# Variants of an antibody Fv against a helix-turn-helix domain-containing protein

The target is a helix-turn-helix domain-containing protein from Streptosporangiaceae.

Target sequence: MKPTNRSDRVRVRRHTCECKATIYELCAAGGLLFIRRTTRGKKLEIRETERLIAPRMEELWVRLLSGEVH

Starting Fv, numbered sequentially along each chain: VH: QVQLQQSGPRLVRPSQTLSLTCAISGDSANIEFDPWSWIRQSPSRGLEWLGRTSVSYRQRNDYAVSVKSRITVNPDTSRNQFTLQLNSVTPEDTALYYCARSFDLPGFGIEEFDYWGQGTLVTVSS VL: QSALTQPASVSGSPGQSITISCTGTSSDIGYYEDVSWYQQHPDKAPKVLLREVSTRLSGVSSRFSGSKSGNTASLTISGLQAEDQADYHCSSRASKYTWVFGGGTKLTVL

All structures and binding outcomes here are predictions, with no experimental measurements behind them.

## Round 1: VH P106L

If we introduce VH P106L into the starting Fv, our initial template, we see looser predicted binding. This CDR-H3 proline rests against target T49, E50 and L60 and shares a backbone hydrogen bond with E50. The leucine variant cannot be placed reliably and is dropped. Proline's ring may hold the loop in a shape that fits this surface.

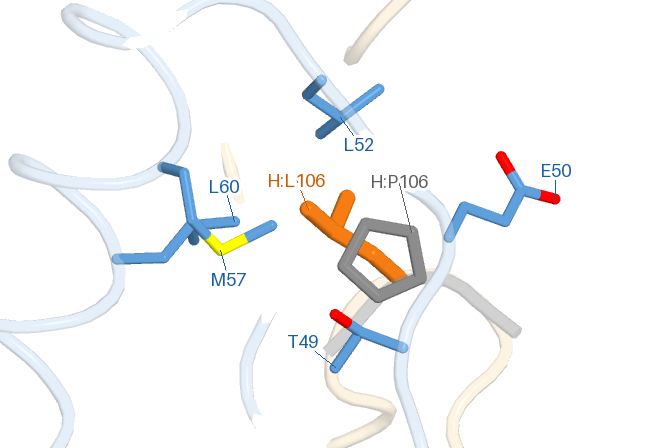
VH P106L with target T49, E50 and L60, showing the old side chain in gray, the new in orange and target residues in blue. Throughout, dashed lines are the polar contacts of just the one model drawn; the discussion ignores those that don't recur across predictions.

## Round 2: VH F33W + VL D34Y

VH F33W + VL D34Y appears inconsequential for predicted binding. In CDR-H1, tryptophan keeps phenylalanine's contact with target R56, adds a backbone hydrogen bond to it and reaches target P55. In CDR-L1, tyrosine replaces a salt bridge to target R37 with a hydrogen bond and packing, while VL E33 comes near the like-charged target E45. Gains and losses may cancel, and the template stays.

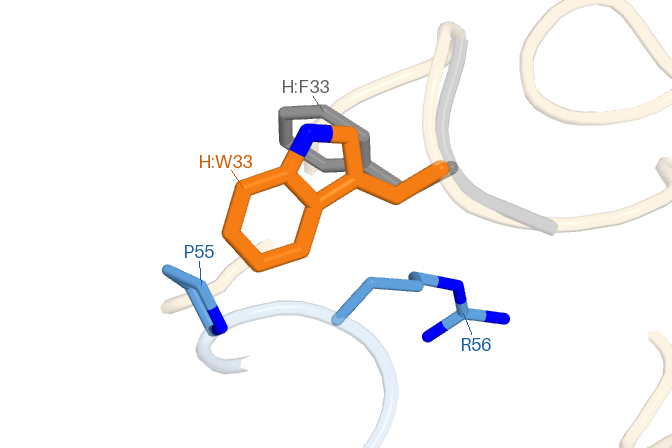
VH F33W beside target P55 and R56.

## Round 3: VL R51S

Under VL R51S, predicted affinity for the target goes down. This framework arginine lies against target L64 and hydrogen-bonds to its backbone. Serine is probably too short to do either, although the variant yields no dependable pose to inspect. Arginine is retained.

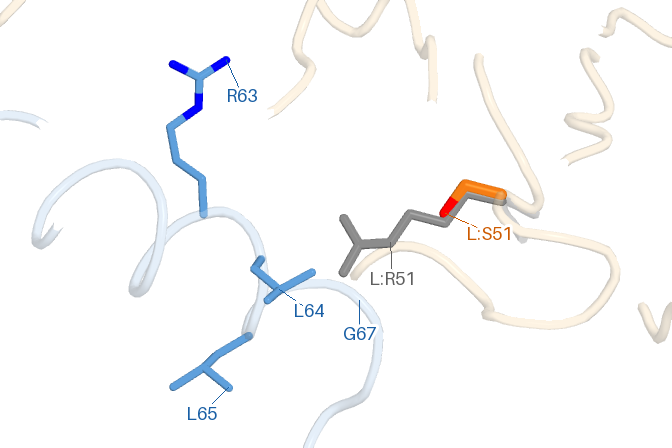
VL R51S overlaid on the template pose, with target R63, L64, L65 and G67.

## Round 4: VH R101G + VL Y97H

The modelled interface for VH R101G + VL Y97H is likely on a par with the template's. Glycine removes a CDR-H3 positive charge from beside target R63, and VL position 97 in CDR-L3 has no stable contact before or after. The pose shifts: VH S28 and VH F103 reach target E68, and VH F33 meets target R63. However, VH F103 leaves target R63 and L64, and VL R51 loses its hydrogen bond to target L64. These losses may offset any relief of repulsion, and neither mutation is kept.

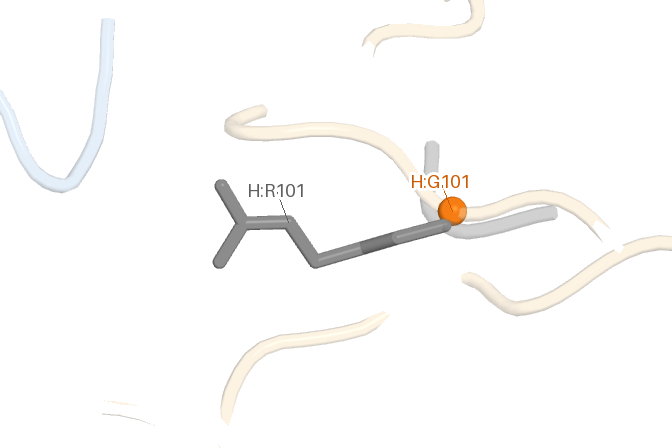
VH R101G, with the previous binder overlaid on the new pose.

## Round 5: VH L105R

VH L105R, compared with the template, is predicted to reduce affinity. The CDR-H3 leucine packs against target T49, whereas the arginine variant has no trustworthy placement. A long, charged side chain plausibly fits poorly near the hydrophobic target residues I35, L60 and L64. Leucine stays.

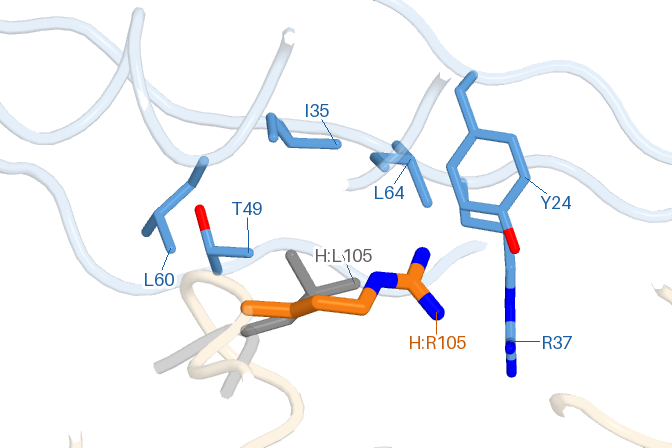
VH L105R overlaid on the template pose, with target I35, R37, T49, L60 and L64.

## Round 6: VL T55A

The binder is changed by VL T55A, with no net effect on computed binding. In CDR-L2, threonine's contact with target G67 gives way to an alanine contact with target E68, and VL S54 gains a hydrogen bond to target H70. The threonine hydroxyl seems dispensable, but the template is unchanged.

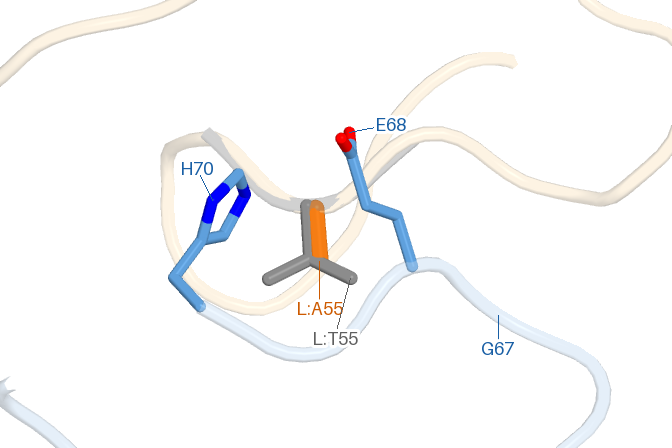
VL T55A beside target G67, E68 and H70.

## Round 7: VH F33W + VL Y97N

If we introduce VH F33W + VL Y97N, we see steady predicted binding. Tryptophan again keeps the packing against target R56 and adds a backbone hydrogen bond, this time also touching target I53. VL position 97 remains disengaged, and VL T55 picks up target E68. The larger ring has now shown no clear advantage in either pairing, and this pair is set aside.

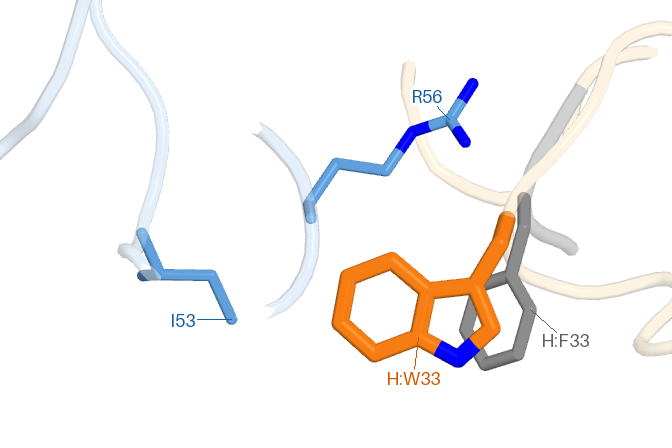
VH F33W beside target I53 and R56.

## Round 8: VH D114Q

VH D114Q appears neutral for modelled binding. The CDR-H3 aspartate forms a salt bridge with target R63, while glutamine makes no lasting contact. This bridge seems to contribute little, perhaps because VH D34 also pairs with the same arginine. The template keeps aspartate.

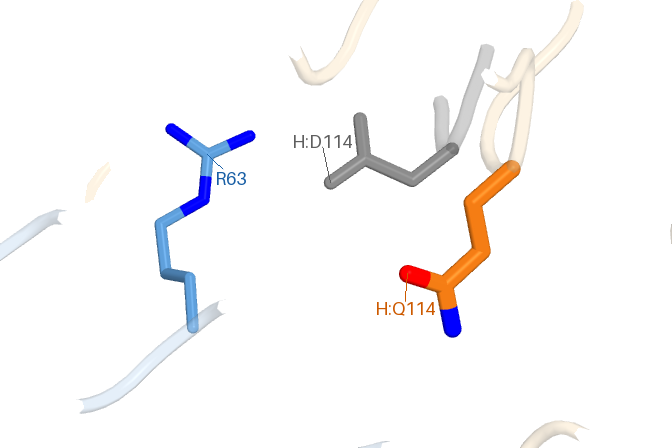
VH D114Q with target R63.

## Round 9: VH F33R + VL T55I

Under VH F33R + VL T55I, expected affinity holds steady. VH position 33 trades packing against target R56 for a salt bridge with target E59. Isoleucine, like alanine before it, moves the contact of VL position 55 from target G67 to E68. Both sites seem permissive, though opposing effects cannot be excluded, and neither mutation is adopted.

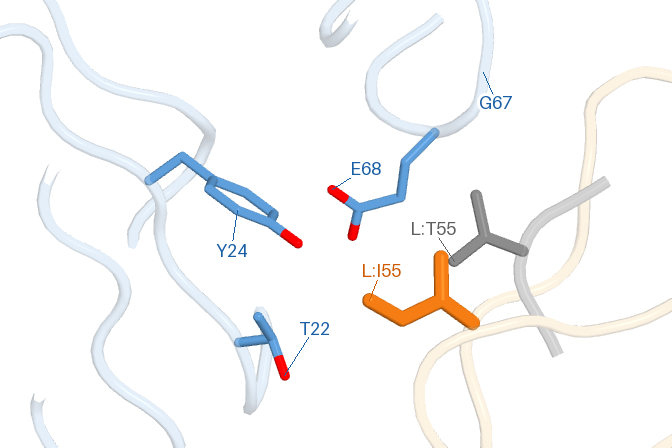
VL T55I with target T22, Y24, G67 and E68.

## Round 10: VL Y32W

The predicted interface for VL Y32W is likely as good as the template's. This CDR-L1 tyrosine only grazes target R47, and tryptophan finds no consistent partner. A bigger ring apparently offers little at this peripheral site, so tyrosine remains.

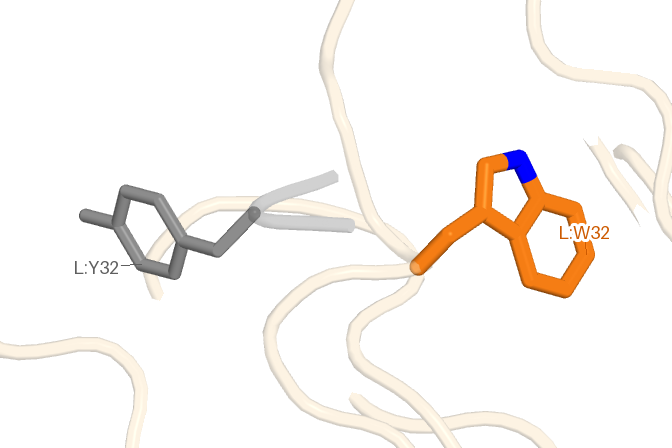
VL Y32W, with the previous binder overlaid on the new pose.

## Round 11: VH F33Y + VH F108L

VH F33Y + VH F108L, compared with the template, is predicted to enhance affinity. In CDR-H3, leucine preserves phenylalanine's packing against target R47, E48 and T49, adds target Y24, and exchanges packing against target R37 for a backbone hydrogen bond. Tyrosine makes a similar exchange at target R56. Meanwhile, VH P106 loses its hydrogen bond to target E50 and its contact with target L60.

The smaller, branched leucine may settle better against the target's strands, but neither mutation is tested alone, so the gain belongs to the pair. Both enter the template.

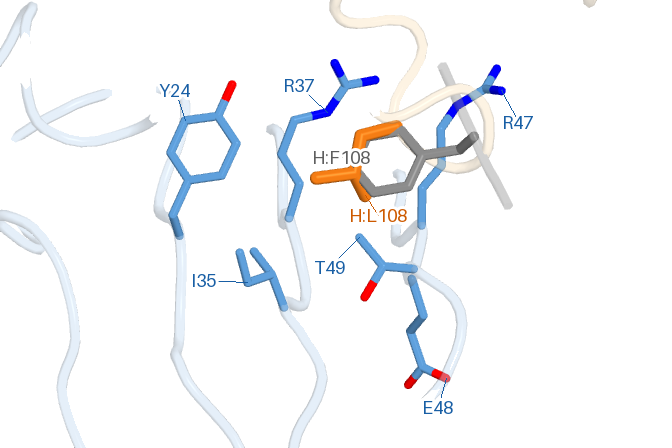
VH F108L among target Y24, I35, R37, R47, E48 and T49.

## Round 12: VH Y57W + VH F103Y

The binder is changed by VH Y57W + VH F103Y, and what follows is a predicted impairment of binding. In the template, VH Y57 of CDR-H2 leans on target L52 and R56, and VH F103 of CDR-H3 sits against the helical target residues L60, R63 and L64. The variant has no convincing pose and is discarded. Tryptophan's bulk or a hydroxyl among the target's leucines could be responsible, but their effects cannot be separated.

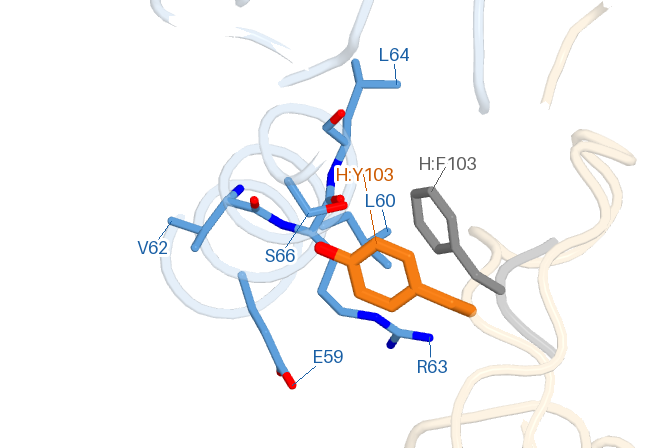
VH F103Y overlaid on the template pose, with target E59, L60, R63 and L64.

## Round 13: VH S56E

If we introduce VH S56E, we see tighter predicted binding. The CDR-H2 serine has no stable target contact, whereas the longer, negatively charged glutamate forms a salt bridge with target R56. This pairing seems to outweigh the loss of both the VH Y33 hydrogen bond to that arginine and the VH R58 salt bridge to target E50. The mutation is carried forward.

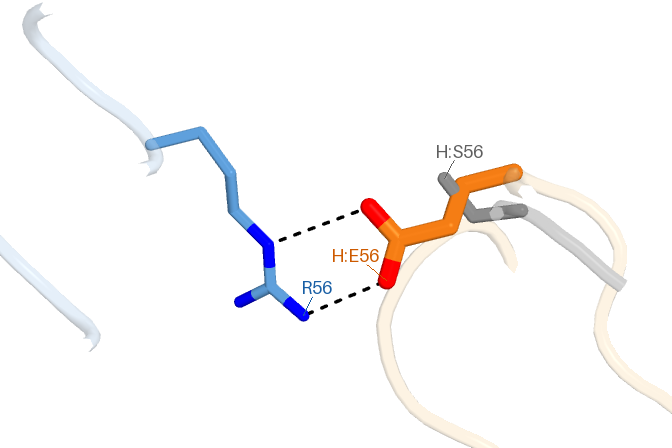
VH S56E with target R56.

## Round 14: VH E111H

VH E111H appears highly beneficial to predicted binding. Neither residue at this CDR-H3 position contacts the target consistently. Elsewhere, VH Y57 gains packing against target L52, and VH S102 a backbone hydrogen bond to target R63. VL Y32 and VL R51 lose packing against target R47 and L64, respectively, and VL E52 loses its salt bridge to target R37.

These contacts do not explain so large a gain, which might reflect a change in the loop's shape or charge balance. Histidine joins the template.

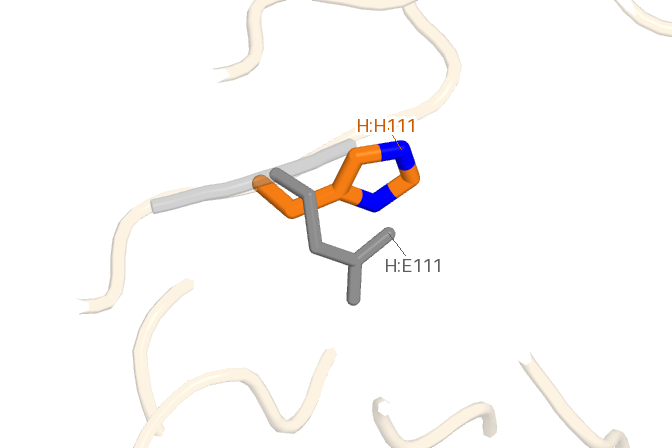
A close view of VH E111H.

## Round 15: VH D34I

Under VH D34I, computed affinity goes down sharply. The CDR-H1 aspartate forms salt bridges with both target R56 and R63, despite lying near target E59. Isoleucine merely brushes target E59 and R63. Elsewhere, VH E56 replaces VH Y57 against target L52, VH L108 leaves target I35, VH R101 meets target R63, and VL E52 regains its bridge to target R37. Losing the carboxylate between the two arginines is the likeliest cause of the drop, and aspartate is retained.

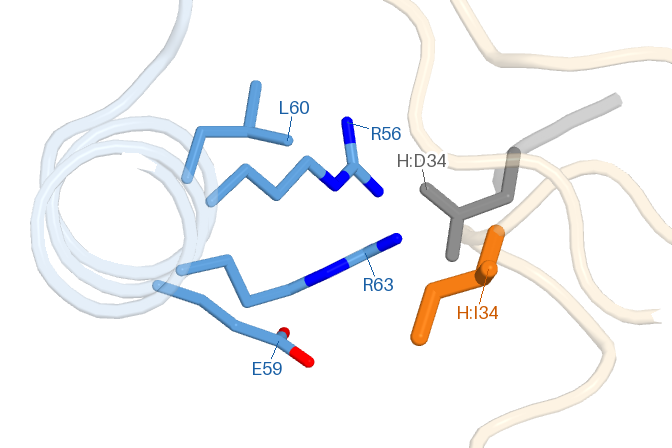
VH D34I with target R56, E59, L60 and R63.

## Round 16: VL L57T

The modelled interface for VL L57T likely matches the template's. Leucine and threonine both skim target S66 and G67 from CDR-L2, so the change in size and polarity probably has little to act on. The mutation is not taken up.

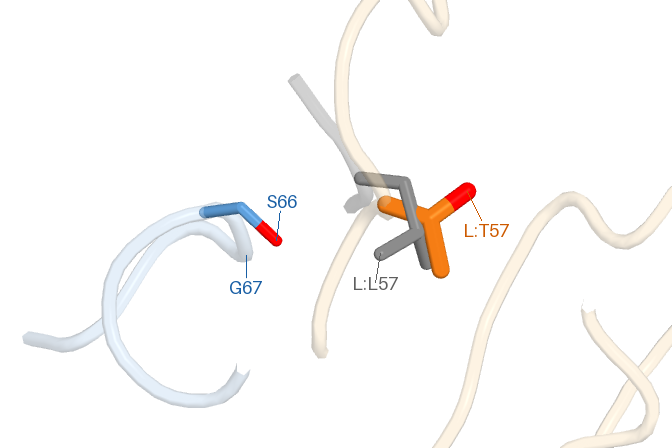
VL L57T beside target S66 and G67.

## The final design and the target's preferences

The best design in the series is the round 14 variant, carrying VH F33Y + VH S56E + VH F108L + VH E111H. Its predicted binding ranks far above that of the starting Fv, and its interface is modelled with moderate confidence.

Final Fv: VH: QVQLQQSGPRLVRPSQTLSLTCAISGDSANIEYDPWSWIRQSPSRGLEWLGRTSVEYRQRNDYAVSVKSRITVNPDTSRNQFTLQLNSVTPEDTALYYCARSFDLPGLGIHEFDYWGQGTLVTVSS VL: QSALTQPASVSGSPGQSITISCTGTSSDIGYYEDVSWYQQHPDKAPKVLLREVSTRLSGVSSRFSGSKSGNTASLTISGLQAEDQADYHCSSRASKYTWVFGGGTKLTVL

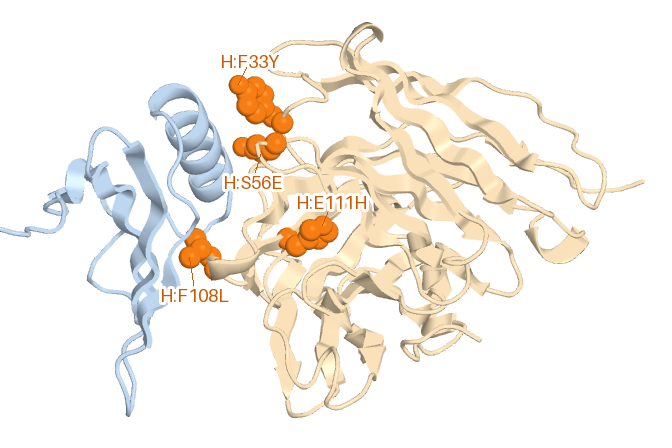
The whole final complex, with the target in pale blue, the binder in pale orange and side chains that differ from the start as orange spheres.

The predictions favor acidic side chains facing the target's helical arginines: VH D34 between target R56 and R63, and VH E56 against target R56. Not every salt bridge counts equally, since the one from VH D114 seems expendable.

In CDR-H3, they favor a hydrophobic surface, with VH F103 against target L60, R63 and L64, VH L105 against target T49, and VH P106 probably shaping the loop. Leucine at VH position 108 covers the strands around target Y24, I35 and R47, though its advantage is seen only together with VH Y33. Histidine is strongly preferred to glutamate at VH position 111, even without direct contact. In the light chain, the long side chain of VL R51 is favored for reaching the target backbone at L64.

The changes to avoid, by these predictions, are a hydrophobic replacement for VH D34, arginine at VH position 105, leucine at VH position 106, shortening VL R51, and VH Y57W + VH F103Y together. The substitutions tried at VL positions 32, 55, 57 and 97, alone or in pairs, leave expected binding about the same.